# Designing a minibinder for ribosomal protein uL29

The target is large ribosomal subunit protein uL29 from an unclassified member of the Cyanobacteriota.

Target sequence: MKKFSELAGLSNDELVKQRDEAYKALYEARFKRAVHQLNDTSVFRRNKHLIAQVETVLSRRQQEAVAAAQPQESH

Starting binder sequence: MSEAEERRRRALYRGYAAVMIIQLEEAPIPDSPEGRELERALEAVEASGGDEEAFRRVLEAAKRLLERNPSIARLPRRLMEIGIEEAEEAL

This is the structural model for those sequences.
């Protein structure tokens, strides 16, 4: 995905901000649908996908940080 | 207050309540006194057609649910938090 490579270059703080904006977009879309004002339903798929991408990048970085922090036994 | 303004505010509270109902149905929320209180408050909003006092109880119950149930997952937690924040701005 073109957007994934852009996300992979962001800092963790920027990624958290992107995820929070996606949460807000999802909430707004749910509200608009509940009051019959939603015109563009693709917003659900796009924002869920963005959240999944952000979670993937953050999870990989966390796993890499844990691996890098583990002591290496040496003699 | 105008009748149109009252009708609009009641519809707004019903909208926030409707989204909260959806969020509770879609998320694995632990059975808890806070969850049961929230469900009762949501029923009161429906029964009253969007009464503001009933809706304020929804917000207070939702806050207690989030505060006392840390196991609620990040996505449903954030969506409920956003709803509370926006509803409080609208009150």
């Amino acid at each position: 995905m073109k957007k994934f490579s852009e996300l992979a270059g962001l800092s963790n703080d920027e990624l958290v901000k992107q995820r929070d904006e996606a949460y807000k977009a999802l909430y707004e879309a749910r509200f608009k649908r509940a009051v019959h004002q939603l015109n563009d339903t693709s917003v659900f798929r796009r924002n869920k996908h963005l959240i999944a991408q952000v979670e993937t990048v953050l999870s990989r970085r966390q796993q890499e940080a844990v691996a890098a922090a583990q002591p290496q036994e040496s003699h | 207050m105008s009748e149109a303004e009252e009708r609009r505010r009641r519809a707004l509270y019903r909208g926030y309540a409707a989204v909260m109902i959806i969020q509770l149905e879609e998320a694995p929320i632990p059975d808890s006194p806070e969850g049961r209180e929230l469900e009762r408050a949501l029923e009161a909003v429906e029964a009253s057609g969007g009464d503001e006092e009933a809706f304020r109880r929804v917000l207070e119950a939702a806050k207690r649910l989030l505060e006392r149930n840390p196991s609620i997952a990040r996505l449903p937690r954030r969506l409920m938090e956003i709803g509370i924040e926006e509803a409080e701005e609208a009150l």

All structures and binding outcomes here are computed predictions, and none comes from an experiment.

## Leu75Gln and Leu79Ala

Problem: In the binder's fourth helix, Leu75 packs against target Tyr23, and Leu79 against Tyr23 and Tyr27. How do Leu75Gln and Leu79Ala compare with the reference, the best design so far (here the starting binder)?

Solution: The pair is predicted to diminish binding and is dropped. The variant has no reliable pose. Losing nonpolar cover over the tyrosines may be responsible, but the two changes cannot be separated.

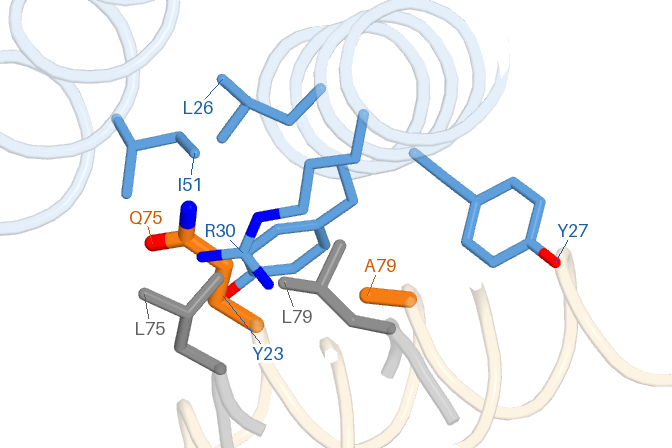
Leu75Gln and Leu79Ala overlaid on the reference pose near target Tyr23 and Tyr27, with old side chains gray, new ones orange and target residues blue. Throughout, dashed lines are the polar contacts of just the one model drawn; the discussion ignores those that don't recur across predictions.

## Tyr16Lys and Gln23Tyr

Problem: In the binder's first helix, Tyr16 lies against target Tyr27 and Phe31, while Gln23 grazes Tyr27 and Arg30. What do Tyr16Lys and Gln23Tyr do together?

Solution: The calculation disfavors them, and the reference stays. The binder's placement is uncertain. Removing the ring at 16 could cost packing, though the added bulk at 23 might also matter.

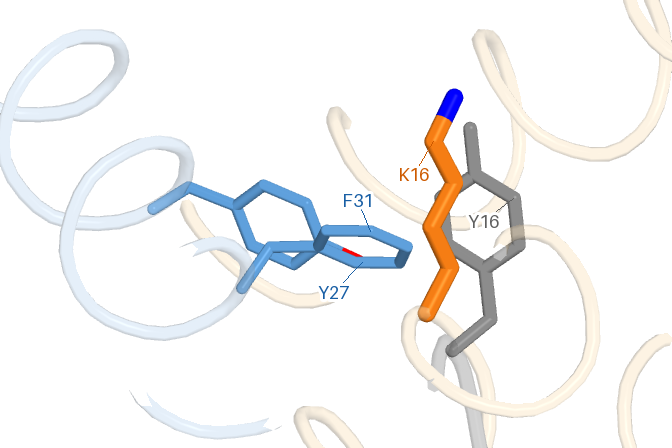
Tyr16Lys overlaid on the reference pose, beside target Tyr27 and Phe31.

## Tyr16His

Problem: What if Tyr16His puts a smaller, more polar ring in place of the one touching target Tyr27 and Phe31?

Solution: Predicted binding is about the same, so tyrosine stays. Histidine may preserve some ring packing, but the modelled pose is too doubtful to tell.

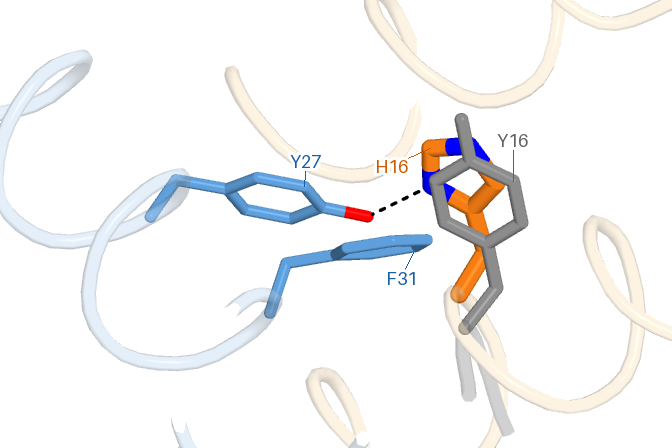
Tyr16His with target Tyr27 and Phe31.

## Gln23Glu

Problem: Binder Gln23 only brushes target Tyr27 and Arg30. How does Gln23Glu, which adds a negative charge, fare?

Solution: It is computed to be unfavorable and is set aside. Pairing with Arg30 might seem natural, but no dependable pose emerges, leaving the result unexplained.

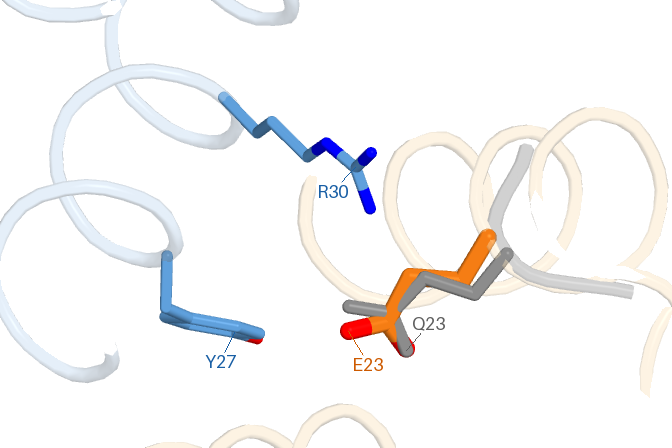
Gln23Glu overlaid on the reference pose, near target Tyr27 and Arg30.

## Leu12Phe and Ile82Tyr

Problem: Binder Leu12 grazes target Phe31, and Ile82, in the fourth helix, rests on Tyr23, Lys24 and Tyr27. What follows from Leu12Phe and Ile82Tyr?

Solution: The calculation disfavors this variant, so neither change is kept. Its pose is unresolved. One or both rings may be too bulky for the available space.

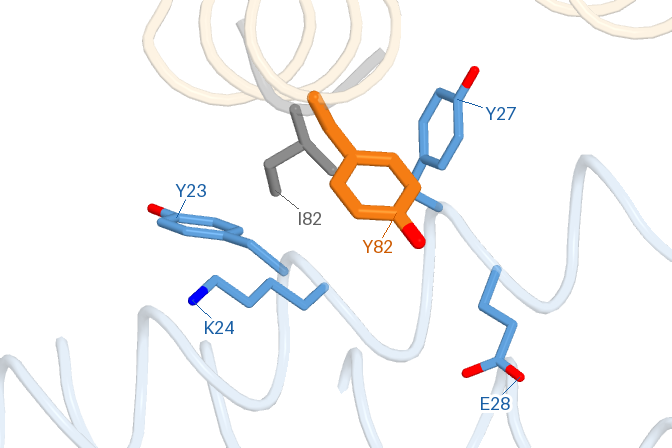
Ile82Tyr overlaid on the reference pose, among target Tyr23, Lys24, Tyr27 and Glu28.

## Ile22Glu

Problem: Ile22, in the binder's first helix, makes no lasting contact with the target. What is the effect of Ile22Glu?

Solution: It is predicted to boost binding and becomes the reference. Glu22 forms a salt bridge with target Arg33. The gain probably comes from giving that arginine a polar partner, which isoleucine cannot be.

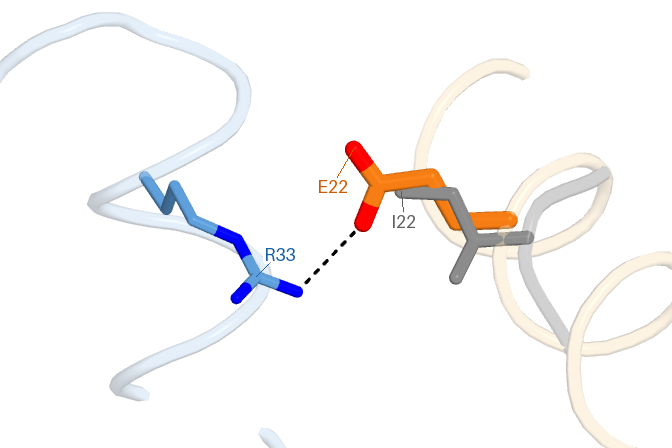
Ile22Glu with target Arg33.

## Gly15Ala and Gln23Glu

Problem: In the first helix, binder Gly15 lightly touches target Phe31, and Gln23 skims Tyr27 and Arg30. How does the reference respond to Gly15Ala plus Gln23Glu?

Solution: The combination is strongly disfavored by the calculation and is discarded. No trustworthy pose is found. Gln23Glu is a suspect, given its earlier result alone, but this variant does not isolate it.

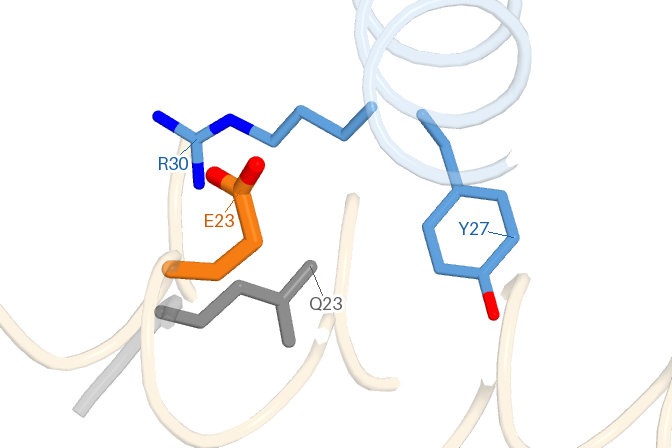
Gln23Glu overlaid on the reference pose, beside target Tyr27 and Arg30.

## Glu86Arg

Problem: Glu86, in the binder's fourth helix, leans on target Tyr27. What happens when Glu86Arg reverses its charge?

Solution: The change is predicted to boost binding greatly and is carried forward. Arg86 makes a salt bridge with target Glu28. An acid near another acid gives way to a complementary charge, which likely explains the gain.

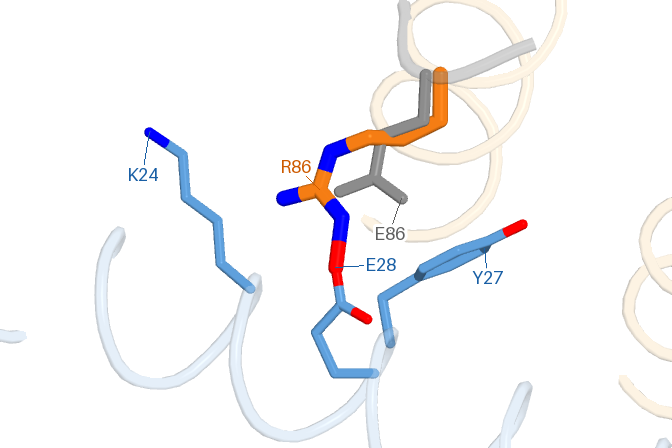
Glu86Arg with target Lys24, Tyr27 and Glu28.

## Tyr16Arg and Glu26Asp

Problem: In this reference, binder Tyr16 packs on target Phe31, and Glu26, along the same helix, pairs with Arg30 and Arg33. What comes of Tyr16Arg and Glu26Asp?

Solution: They are computed to be highly unfavorable, and the reference stands. Arg16 contacts Tyr27 and Phe31 and bridges to Glu28, while the shorter Asp26 keeps only Arg30. Elsewhere, binder Leu12, Gln23 and Arg86 gain packing, but Arg74 leaves target Tyr23. The new contacts apparently cannot offset the lost ring, the lost bridge, or both.

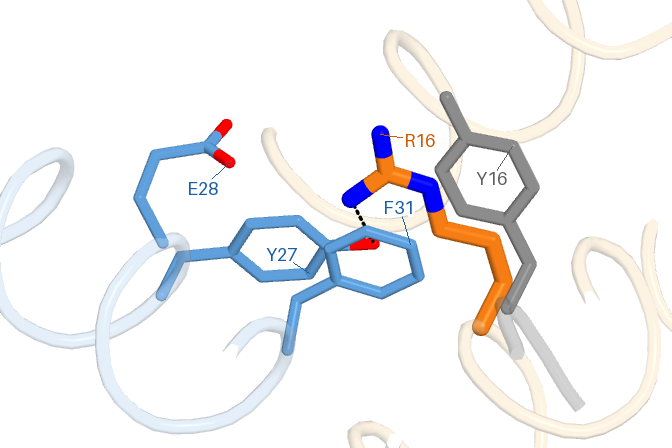
Tyr16Arg with target Tyr27, Glu28 and Phe31.

## Gly15Ala and Leu75Ser

Problem: Binder Gly15 skims target Phe31, Ala34 and Val35, while Leu75 sits against Tyr23. How do Gly15Ala and Leu75Ser fare together?

Solution: The calculation favors the pair, and both enter the reference. Ala15 packs on Phe31, and Ser75 still touches Tyr23. Binder Gln23 and Arg86 settle against target Arg30 and Tyr27, respectively, although Glu26 loses its bridge to Arg33. Alanine may fill a small gap and steady the helix, but neither change can be credited alone.

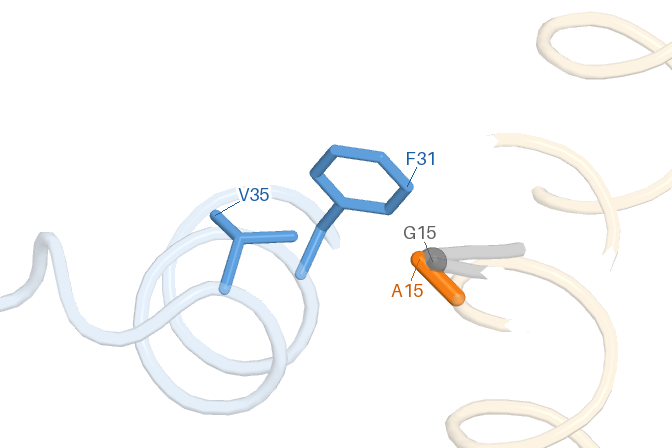
Gly15Ala with target Phe31 and Val35.

## Leu12Val

Problem: Leu12, in the binder's first helix, now packs against target Phe31. Does shortening it with Leu12Val matter?

Solution: The change is computed to be roughly neutral and is not adopted. Val12 scarcely reaches Phe31, and binder Arg86 loses its packing on Tyr27. These contacts seem to contribute little.

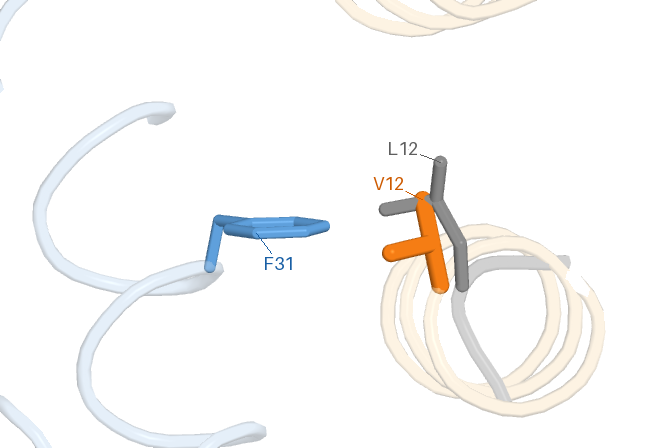
Leu12Val with target Phe31.

## Glu22Ala

Problem: Binder Glu22 holds a salt bridge to target Arg33. What does Glu22Ala do?

Solution: It is predicted to diminish binding sharply, so glutamate stays. Ala22 makes only a backbone hydrogen bond, to Arg30. Its methyl group cannot engage Arg33, which suggests that this arginine needs a polar partner.

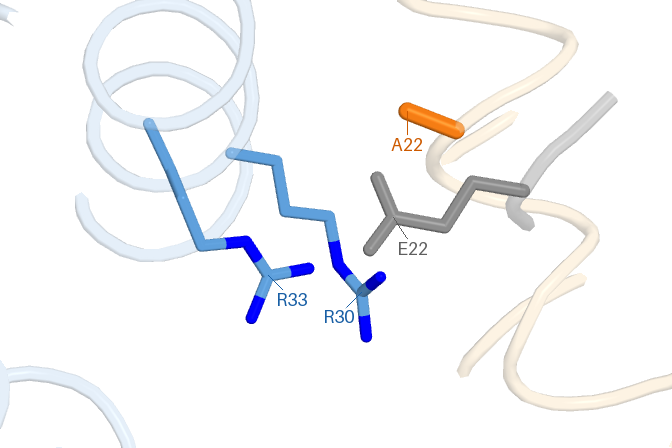
Glu22Ala with target Arg30 and Arg33.

## Arg74Lys and Gly83Lys

Problem: In the fourth helix, binder Arg74 bridges to target Glu55 and packs on Tyr23 and Arg19, despite sharing the latter's charge. Gly83 just brushes Tyr27. What is expected of Arg74Lys with Gly83Lys?

Solution: The variant is heavily disfavored by the calculation and is dropped. It cannot be placed with confidence. Lysine may be a poor substitute for arginine's broad, flat tip at 74, or it may crowd Tyr27 at 83.

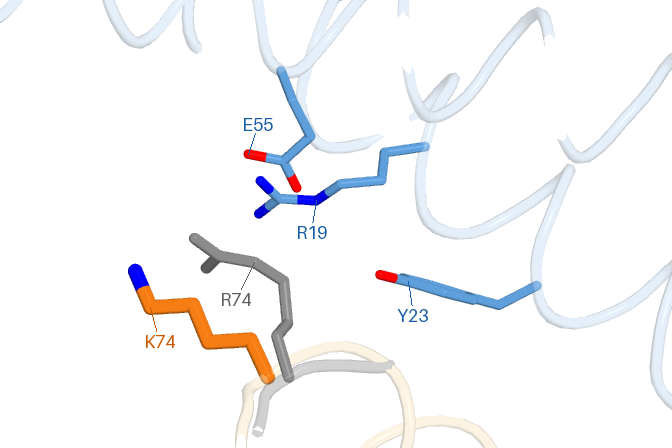
Arg74Lys overlaid on the reference pose, near target Arg19, Tyr23 and Glu55.

## Tyr16Arg

Problem: Binder Tyr16 rests on target Tyr27 and Phe31. How does Tyr16Arg fare by itself?

Solution: A large drop in binding is predicted, and tyrosine is retained. The pose is unreliable, but the change is now isolated. Together with the neutral histidine result, it suggests that this aromatic patch prefers a ring to a flexible, charged chain.

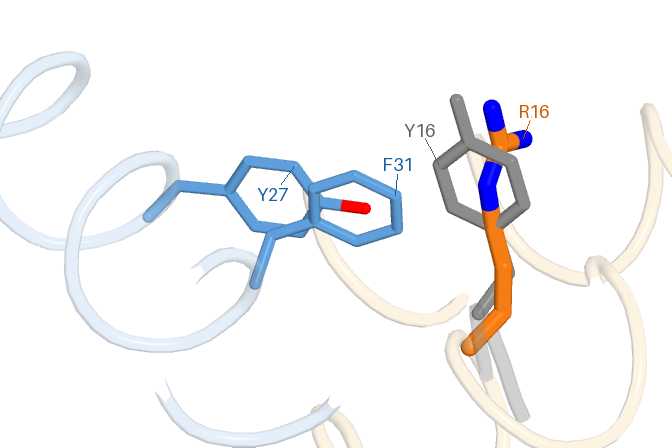
Tyr16Arg beside target Tyr27 and Phe31.

## Leu79Met

Problem: Binder Leu79 covers target Tyr23 and Tyr27. What does the longer, more flexible side chain of Leu79Met bring?

Solution: The calculation finds little difference, so leucine remains. Met79 keeps both tyrosines and also reaches Leu26 and Arg30. Either nonpolar side chain seems adequate, and methionine's flexibility may offset its extra reach.

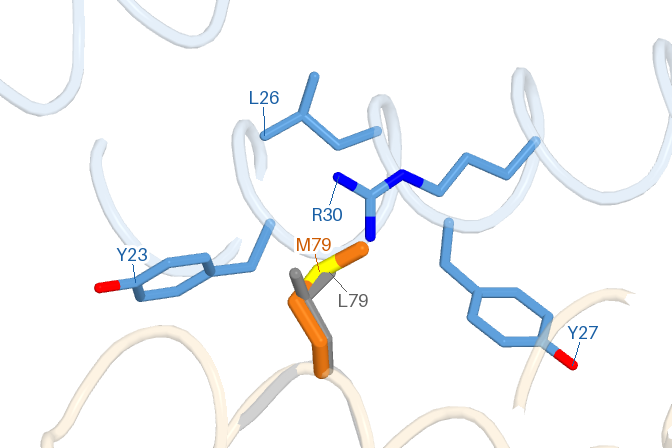
Leu79Met with target Tyr23, Leu26, Tyr27 and Arg30.

## Gln23Glu with Ala15, Glu22, Ser75 and Arg86 in place

Problem: Binder Gln23 now packs against target Arg30. What does Gln23Glu do in this setting?

Solution: Predicted binding is essentially unchanged, and the reference is kept. Glu23 packs on Arg30 without forming a salt bridge. The same change is unfavorable in the starting binder, so its effect appears to depend on the surrounding design.

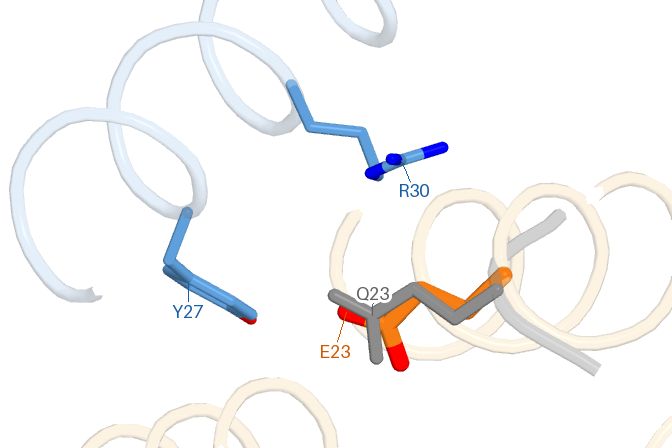
Gln23Glu with target Tyr27 and Arg30.

## Tyr16Asn and Arg78Ile

Problem: Binder Tyr16 contacts target Tyr27 and Phe31. Arg78, in the fourth helix, bridges to Asp20, packs on Tyr23 and lies near the positive Lys24. What results from Tyr16Asn and Arg78Ile?

Solution: The pair is computed to be very unfavorable and is not kept. Asn16 hydrogen-bonds to Tyr27 and touches Phe31, while Ile78 retains only Tyr23. Binder Glu22 and Gln23 gain packing, but Arg74 loses target Tyr23 and Leu79 loses Tyr27. Giving up the ring, the Asp20 bridge or both probably outweighs any relief from repulsion by Lys24.

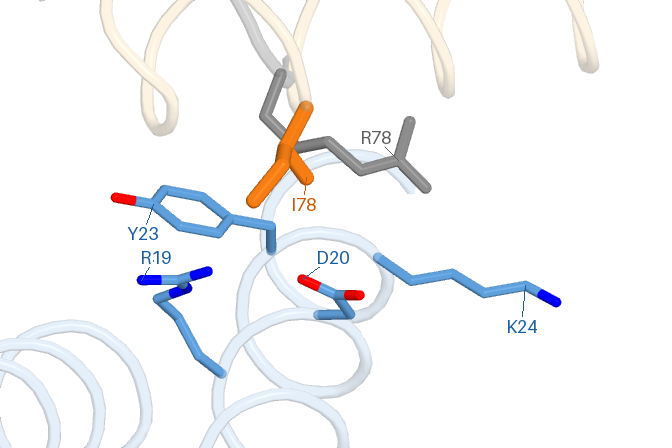
Arg78Ile with target Arg19, Asp20, Tyr23 and Lys24.

## Leu12Met and Glu22Asn

Problem: Binder Leu12 packs on target Phe31, and Glu22 pairs with Arg33. How do Leu12Met and Glu22Asn compare with the reference?

Solution: The calculation rates them about level with it, and neither is adopted. Met12 makes no steady contact, while Asn22 hydrogen-bonds to Arg33. A neutral polar partner may therefore suffice for that arginine, though asparagine is not tested alone.

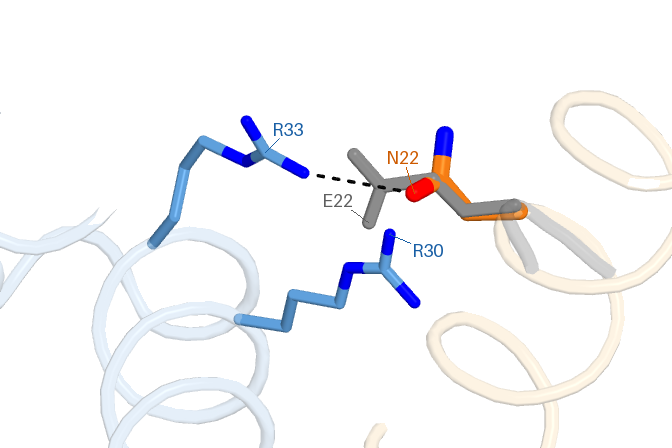
Glu22Asn with target Arg30 and Arg33.

## What the target wants from a binder

The best design overall carries Gly15Ala, Ile22Glu, Leu75Ser and Glu86Arg. It is predicted to bind far better than the starting binder, and its interface is modelled with confidence.

Final binder sequence: MSEAEERRRRALYRAYAAVMIEQLEEAPIPDSPEGRELERALEAVEASGGDEEAFRRVLEAAKRLLERNPSIARSPRRLMEIGIERAEEAL

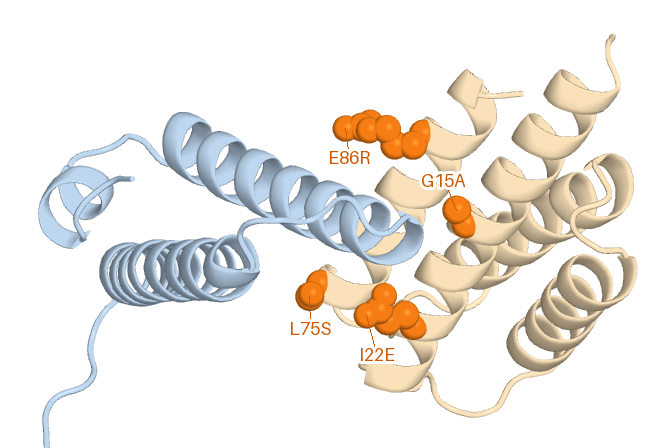
The whole final complex, with the target pale blue, the binder pale orange and the side chains that differ from the start as orange spheres.

The predictions favor close packing over the target's aromatic strip of Tyr23, Tyr27 and Phe31. Binder Tyr16, Val19, Leu79 and Ile82 provide much of it, although Val19 is never varied. Position 16 appears to need a ring, and 79 accepts leucine or methionine. The small residues Ala15 and Ser75 are favored as a pair, while position 12 tolerates valine and, alongside Asn22, methionine.

Around that strip, the predictions favor complementary charged or polar side chains. The clearest cases are arginine at binder position 86 for target Glu28, and glutamate, or perhaps asparagine, at 22 for Arg33. Binder Glu26, Arg74 and Arg78 pair with target Arg30, Glu55 and Asp20, respectively. Each is replaced only in a strongly disfavored double change, so keeping them is prudent, though their individual worth is unknown.

The calculations argue against arginine at 16, a nonpolar residue at 22 and glutamate at 86, and they show no benefit from glutamate at 23. Adding rings at both 12 and 82 is also disfavored, as is combining glutamine at 75 with alanine at 79.